The target is the McjB C-terminal domain-containing protein from Bradyrhizobium, named for a protein that processes microcin J25, and the sequence may be just one domain of it. Its site combines a helical stretch carrying aspartate and phenylalanine with loops rich in hydrophobic residues.

Target sequence: MSMGIETIHYYANVFQHLRNLRFRRPRCLEDSVGGYLFLYPYIASLELLVGVKQPPFRAHAWLQSGDLILNDAKRAVEDYSVILRFEK

The binder is a nanobody, numbered sequentially rather than by an antibody scheme, and it starts as: QVQLVESGGGLVQAGGSLRLSCAASGYTSGIRDMGWFRQAPGKEREGVAAMVFSTGNTLYADSVKGRFTISRDKGKNTVYLQMDSLKPEDTATYYCAALYRGRDGFYYTQWGQGTQVTVSS

A model of the two together, with the target as the first chain:
């Protein structure tokens, strides 16, 4: 699968919508987007997820393939409610 | 600022095995993931196997699952691709790649020079 215009627009929209969120770690979104693009050719089922929790309000971003959390521990994501899901 | 050097390619009979190595040097503390791609003549480059360094999780293309294993030296930035039960369709140039975050905060993909794997019938 090529990185088509639809994919590029999708990620541009993700960054614009998410800039104002308070993230659990400053780089978790960028790490997850970078990882998504790098890992994209290896697996059919790859999702970038953004979730939120409170109190206090925090957002977090991570990568998943099925039930497998690729770039974080399951405990680090299990308290978040998913608000955005970006998939292949 | 990351350099990747592949080794271990060669000619092997179908059913045989090879082990590829990829050594990373330079600014290795920024490396996030490493993996292997391959490209056969006249075909598009495809992903083969990858490792997510933060968790140790590994990923494989469906065409190589159960035959290829990616691994890493503990605490080092050398990854290996053990290729067993090789088939003629595995013939390709194999490239190591690394995703790293530069000191500038931007993400880069670095590629190695490639190593040839040829599987004869």
């Amino acid at each position: 699968m090529s990185m088509g215009i639809e994919t590029i627009h999708y990620y541009a929209n993700v960054f614009q919508h998410l800039r104002n969120l308070r993230f659990r770690r400053p780089r978790c979104l960028e790490d997850s987007v970078g990882g998504y693009l790098f890992l994209y050719p290896y697996i059919a089922s790859l999702e970038l997820l953004v979730g939120v929790k409170q109190p206090p309000f925090r957002a977090h971003a991570w990568l998943q393939s099925g039930d497998l959390i690729l770039n974080d521990a399951k405990r680090a994501v299990e308290d978040y409610s998913v608000i955005l899901r970006f998939e292949k | 600022q990351v350099q990747l050097v592949e080794s271990g390619g060669g000619l092997v009979q179908a059913g045989g095995s090879l082990r590829l190595s990829c050594a990373a040097s330079g600014y290795t503390s920024g490396i996030r993931d490493m993996g292997w791609f391959r490209q056969a003549p006249g075909k598009e480059r495809e992903g083969v196997a990858a490792m997510v360094f933060s968790t140790g999780n590994t990923l494989y293309a469906d065409s190589v699952k159960g035959r290829f294993t990616i691994s890493r030296d503990k605490g080092k930035n050398t990854v290996y691709l053990q290729m067993d039960s090789l088939k003629p369709e595995d013939t390709a140039t194999y490239y190591c790649a690394a995703l790293y975050r530069g000191r500038d905060g931007f993400y880069y993909t670095q590629w190695g020079q490639g190593t040839q794997v040829t599987v004869s019938s």

Every structure and every change in binding here comes from computation, with nothing measured at the bench. Each candidate makes replacements in the incumbent, the best binder so far, and is compared with it.

## Positions 55 and 99

Binder T55, in CDR2, hydrogen-bonds to the target's L70 backbone and touches N71 and D72, while L99, in CDR3, rests on target G34 and F38. What happens with T55P and L99V together?

Predicted affinity is far lower, and no reliable binding arrangement emerges. Proline cannot donate a hydrogen bond and valine shortens the reach toward the helix, so either could be responsible.

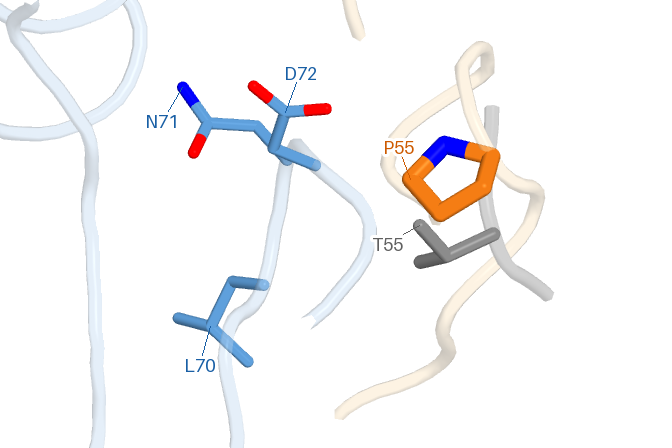
T55P beside target L70, N71 and D72, with the old side chain gray, the new one orange and target residues blue. Here and below, any dashes link polar atoms that lie close in one sampled model; only those that persist from model to model count as bonds in the text.

## Position 99

What if L99F alone puts an aromatic ring where leucine meets the target's G34 and F38?

Predicted binding is essentially unchanged, and the incumbent stays. The ring keeps both contacts and adds target G35, while binder D33 reaches target L39. There seems to be room here, but little reward for filling it.

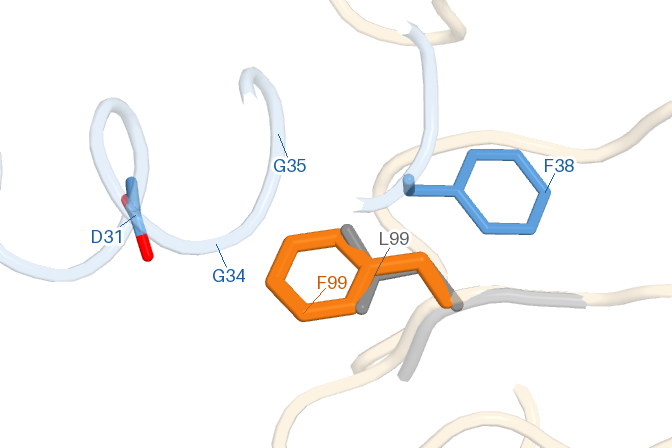
L99F with target D31, G34, G35 and F38.

## Positions 52 and 99

Binder V52, in CDR2, lies against target L39, L70 and N71, and L99 against G34 and F38. How does the pair V52I and L99I fare?

It is predicted to destabilize the complex. Both isoleucines keep their predecessors' partners, so the contacts do not explain the loss.

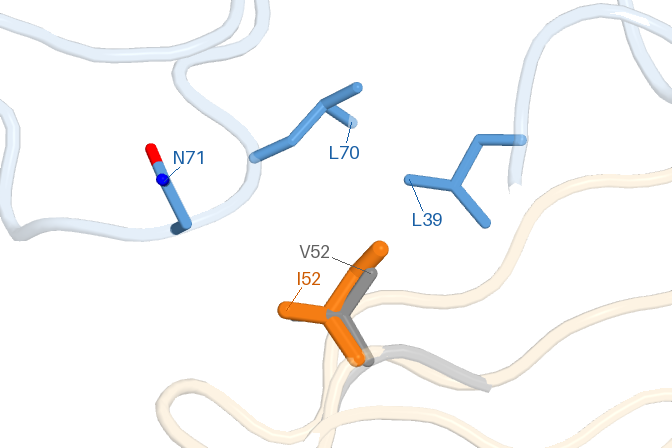
V52I with target L39, L70 and N71.

## Position 98

Binder A98, in CDR3, only grazes the target's F38. What does A98P do?

The predicted effect is strongly negative, leaving no dependable model of the complex. Proline restricts the backbone and removes its amide hydrogen, which may distort the base of CDR3.

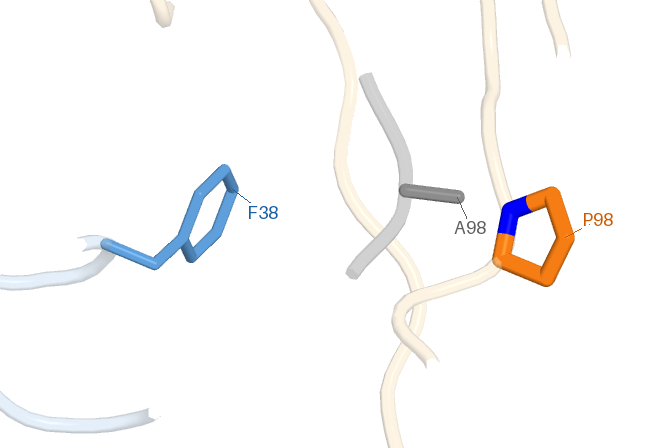
A98P near target F38.

## Position 52

How does V52A, which trims the valine touching target L39, L70 and N71, affect binding?

Predicted affinity is lower. Alanine still meets L70 and N71 but loses L39, probably giving up hydrophobic contact with nothing in return.

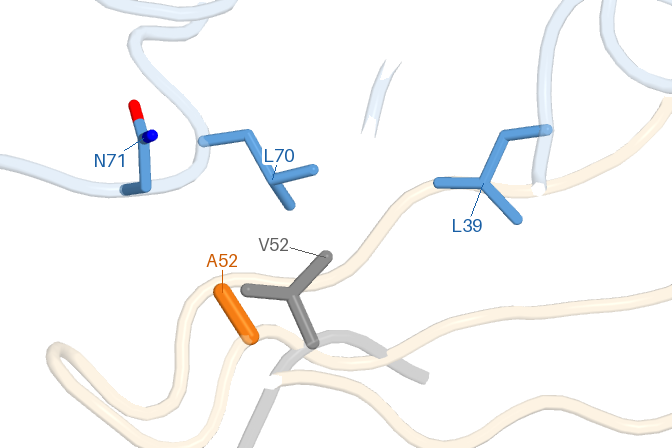
V52A with target L39, L70 and N71.

## Position 109

Binder T109, in CDR3, sits against the target's F38. What comes of making it more hydrophobic with T109I?

Predicted binding is reduced. Isoleucine touches the same ring, and the contacts offer no explanation. A greasier side chain is not automatically a better neighbor for an aromatic one.

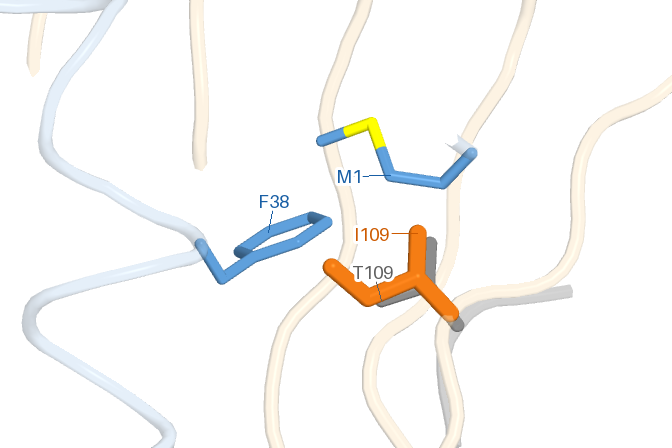
T109I with target M1 and F38.

## Position 35

The binder's own G35, in CDR1, makes only faint contact with target F38 and Y42. What follows from G35F?

This is predicted to destabilize the complex severely, and the binder cannot be placed with confidence. A large ring probably crowds space that glycine leaves open for the target's aromatics.

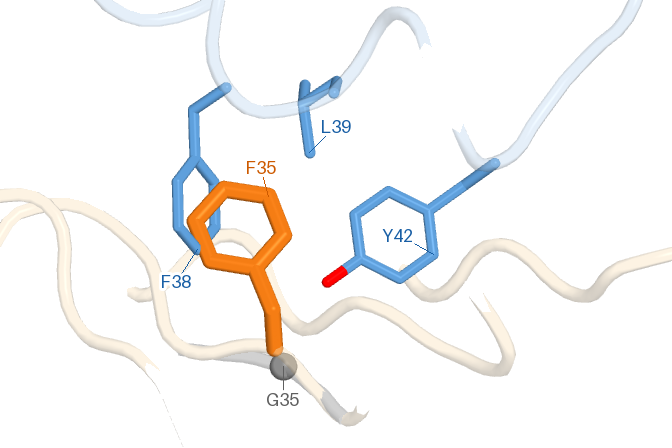
Binder G35F, overlaid on the earlier design's pose, with target F38, L39 and Y42.

## Positions 33 and 99

Binder D33, in CDR1, touches the target's F38, and L99 touches G34 and F38. What if D33I removes one negative charge while L99E adds another?

Predicted affinity is higher, and this candidate becomes the incumbent. I33 contacts target G35, F38 and L39, while E99 keeps only F38. Binder R32 gains a hydrogen bond to the target's D31 backbone, and framework F37 and R45 reach target F38 and Y42, respectively, though a few contacts elsewhere lapse. Isoleucine plausibly suits this nonpolar patch better than aspartate, but neither replacement is tested alone.

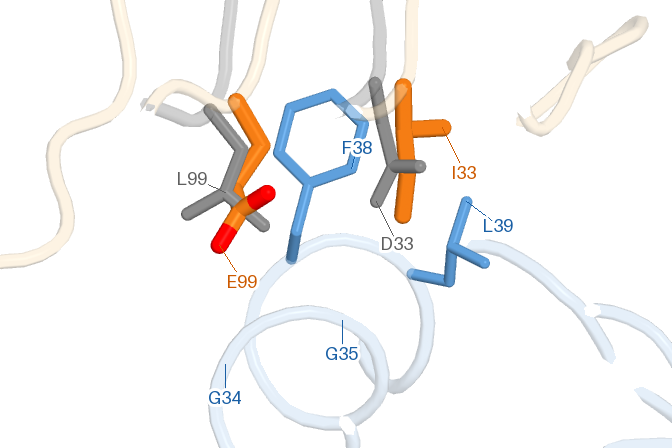
D33I and L99E with target G34, G35, F38 and L39.

## Position 32

Binder R32, in CDR1, engages target D31 through a salt bridge, a backbone hydrogen bond and close contact. How does R32H compare?

The predicted effect is negative. Histidine merely brushes D31, and binder R45 and W111 lose target Y42. Shorter and mostly uncharged, histidine is probably unable to reproduce arginine's hold.

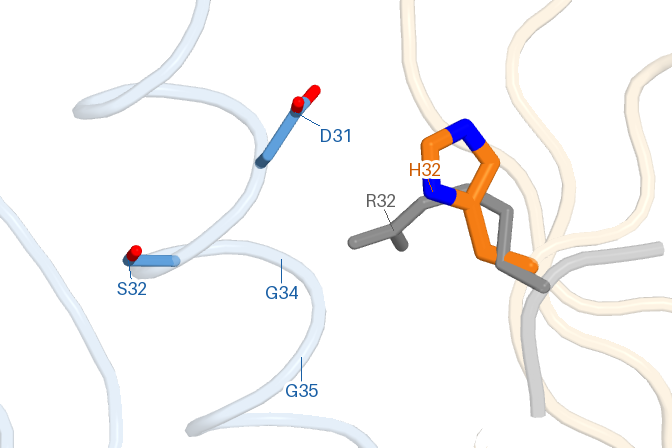
R32H with target D31, S32, G34 and G35.

## Position 101

Binder R101, in CDR3, lies against the target's R27, bringing two positive charges close. What does R101W make of that?

Predicted binding is reduced. Tryptophan keeps the R27 contact and removes the like charge, so the contacts leave the loss unexplained. Arginine might contribute a longer-range attraction to the target's nearby acidic residues.

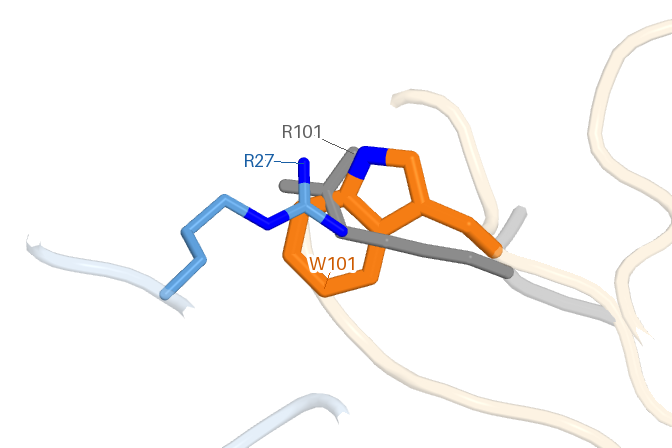
R101W beside target R27.

## Position 32 again

What happens when R32T puts a small polar side chain in place of the arginine paired with target D31?

Predicted affinity is much lower. Threonine holds no lasting contact with the target, and a new hydrogen bond from binder E99 to the target's G35 backbone does not compensate. As with histidine, missing reach and charge are the likely cause.

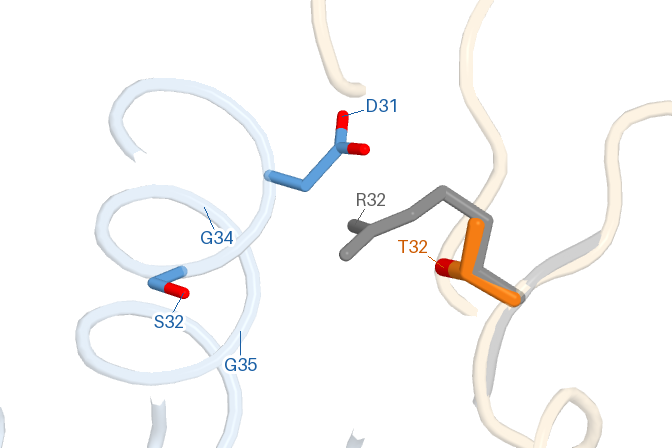
R32T with target D31, S32, G34 and G35.

## Position 55

Binder T55 hydrogen-bonds to the target's L70 backbone and touches N71 and D72. With that aspartate nearby, what does T55R bring?

It is predicted to destabilize the complex. Arginine bonds to the D72 backbone and touches D72 and A73, but forms no salt bridge and abandons L70 and N71. The short threonine appears to fit this loop better.

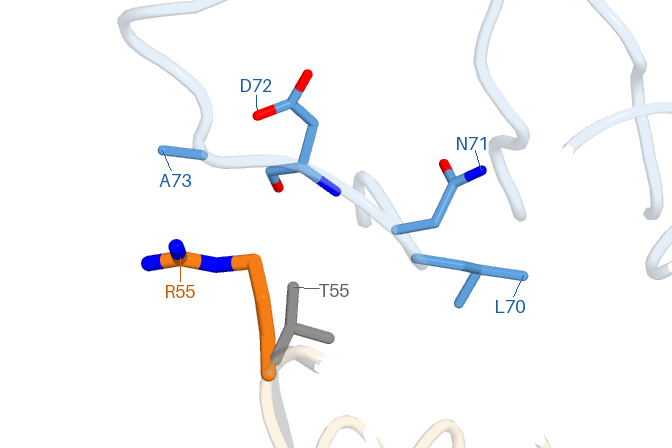
T55R with target L70, N71, D72 and A73.

## Position 59

Binder L59, in CDR2, nestles against target I43 and L70. What is the effect of L59N, similar in size but polar?

Predicted binding is sharply reduced. Asparagine keeps I43 but loses L70, and the binder's contacts around target F38, P41 and Y42 rearrange. An amide is probably a poor match for this hydrophobic surface.

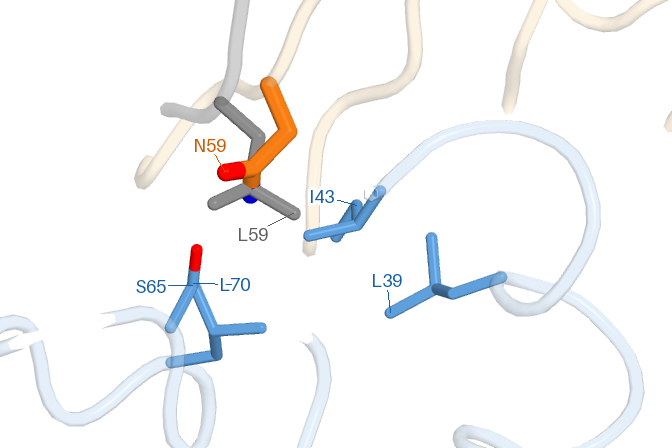
L59N with target L39, I43, S65 and L70.

## Position 52 again

In the present incumbent, V52 touches target L70 and N71 but no longer L39. How does V52S fare?

The predicted effect is positive, so serine is carried forward. It touches only L70, but binder F37 and A50 now reach target L39, and N57 trades its hydrogen bond to the target's L70 backbone for one to D72. Binder L59 loses target I43.

A small polar residue may let CDR2 settle differently. Size alone is a doubtful explanation, since alanine lowered predicted affinity, although in an earlier background.

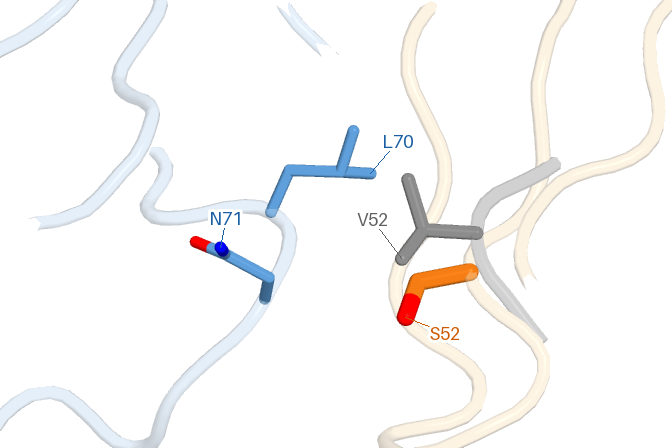
V52S with target L70 and N71.

## Position 107

Binder Y107, in CDR3, covers target E30, D31 and G34 and hydrogen-bonds to D31. What does Y107R do on this acidic patch?

Predicted affinity is lower. Arginine retains only G34 and pairs with neither acid. Tyrosine's ring and hydroxyl seem to supply a fit that opposite charge alone cannot.

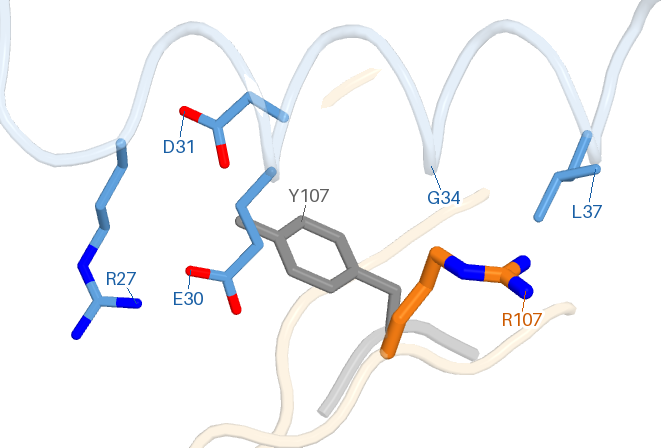
Y107R with target R27, E30, D31, G34 and L37.

## Position 57

Binder N57, in CDR2, hydrogen-bonds to the backbone of target I69 and D72 and touches L70. What changes with N57S?

Predicted binding is reduced. Serine keeps I69 and L70 but loses the D72 bond. Binder S52 gains a bond to the target's L70 backbone, while A50 and L59 lose target L39 and S65, respectively. Asparagine's longer amide probably spans the loop better.

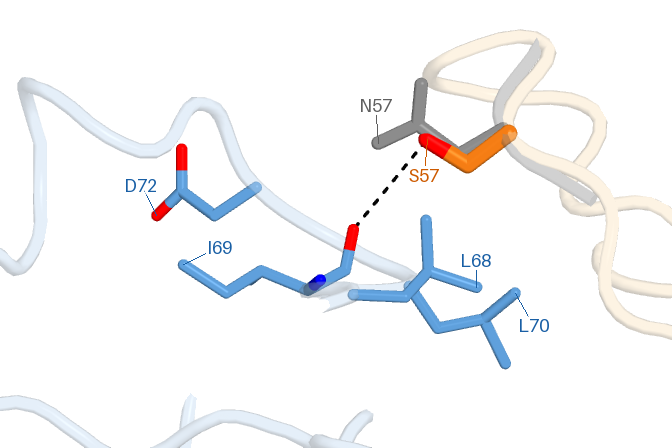
N57S with target L68, I69, L70 and D72.

## Positions 32 and 109

Binder R32 holds target D31, and T109 touches target F38. What if R32H and T109R move the arginine from one position to the other?

The pair is predicted to destabilize the complex greatly, with no trustworthy pose. R32H was already unfavorable in an earlier incumbent, and a bulky charge beside F38 may add to the damage.

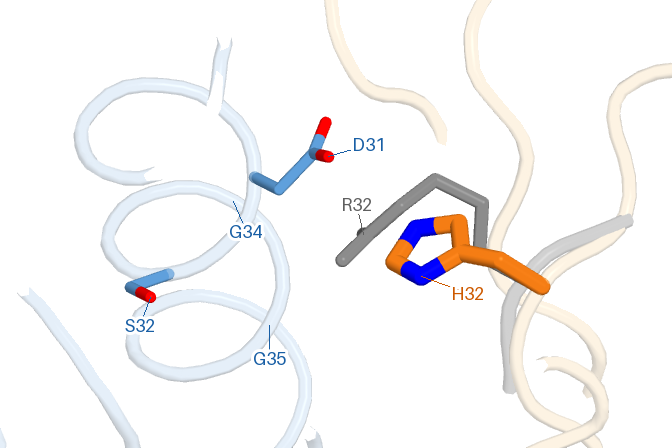
R32H, overlaid on the earlier design's pose, with target D31, S32, G34 and G35.

## Position 50

Binder A50, in CDR2, touches the target's L39. What does A50P do here?

Predicted binding is improved, making this the new incumbent. Proline contacts both L39 and I43. Binder N57 gains target L68 but gives up its D72 bond, and L59 loses target S65. The compact, nonpolar ring likely fills the space beside L39 and I43 better than a methyl group.

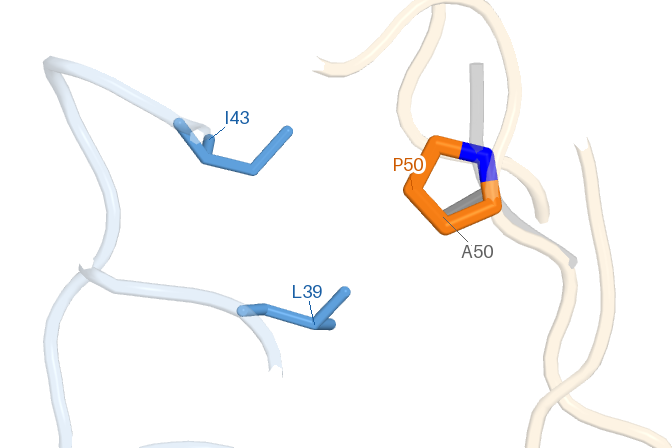
A50P with target L39 and I43.

## Positions 59 and 99

Binder L59 now meets target I43, L68 and L70, and E99 meets F38. How do two aromatic replacements, L59F and E99Y, fare?

Their predicted effect is negative. F59 adds target L46, Q64 and S65, and Y99 adds G34 and G35. However, binder R32 loses its hydrogen bond to the target's D31 backbone, and I33 exchanges target L39 for L70. The extra bulk may shift the binder, though neither ring can be singled out.

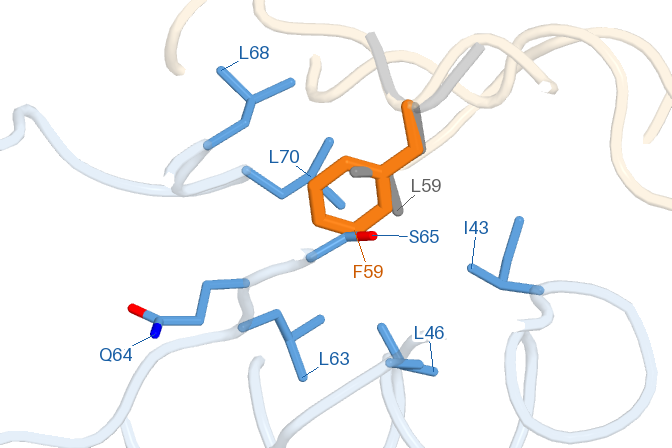
L59F with target I43, L46, L63, Q64, S65, L68 and L70.

## What the target wants

The best design carries D33I, A50P, V52S and L99E. Its modelled interface is confident, and its predicted affinity is far higher than at the start.

Final sequence: QVQLVESGGGLVQAGGSLRLSCAASGYTSGIRIMGWFRQAPGKEREGVAPMSFSTGNTLYADSVKGRFTISRDKGKNTVYLQMDSLKPEDTATYYCAAEYRGRDGFYYTQWGQGTQVTVSS

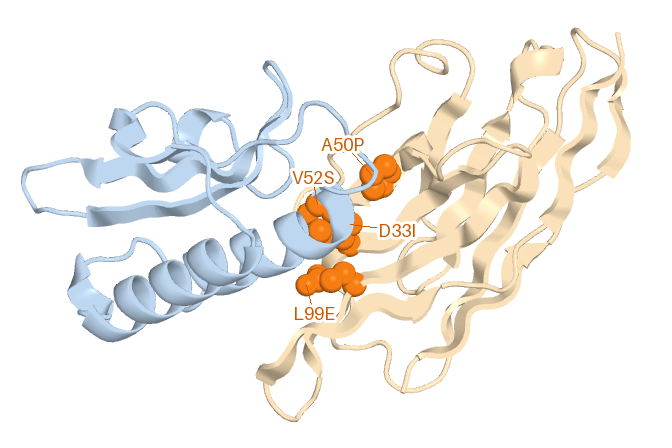
The whole final complex, with the target pale blue, the binder pale orange and side chains that differ from the start as orange spheres.

At the target's acidic patch, the predictions favor a long, positive R32 to pair with D31 and an aromatic, hydrogen-bonding Y107 over E30 and D31. They also prefer binder R101 to tryptophan, despite the neighboring target R27.

Across the target's F38, L39, I43 and L70, they favor moderately sized nonpolar side chains: binder P50, L59 and probably I33, which arrived together with E99. Framework F37, R45 and W111 surround target Y42, and binder position 99 accepts varied chemistry. Along the target loop from L68 to D72, short polar residues are preferred, with binder T55 and N57 bonding to the backbone and S52 alongside.

The predictions argue against bulk at binder position 35, proline at 98, a polar amide at 59, isoleucine at 109, and arginine at 55 or 107. Extra contacts or an opposite charge do not by themselves raise predicted affinity, especially when they cost an existing hydrogen bond.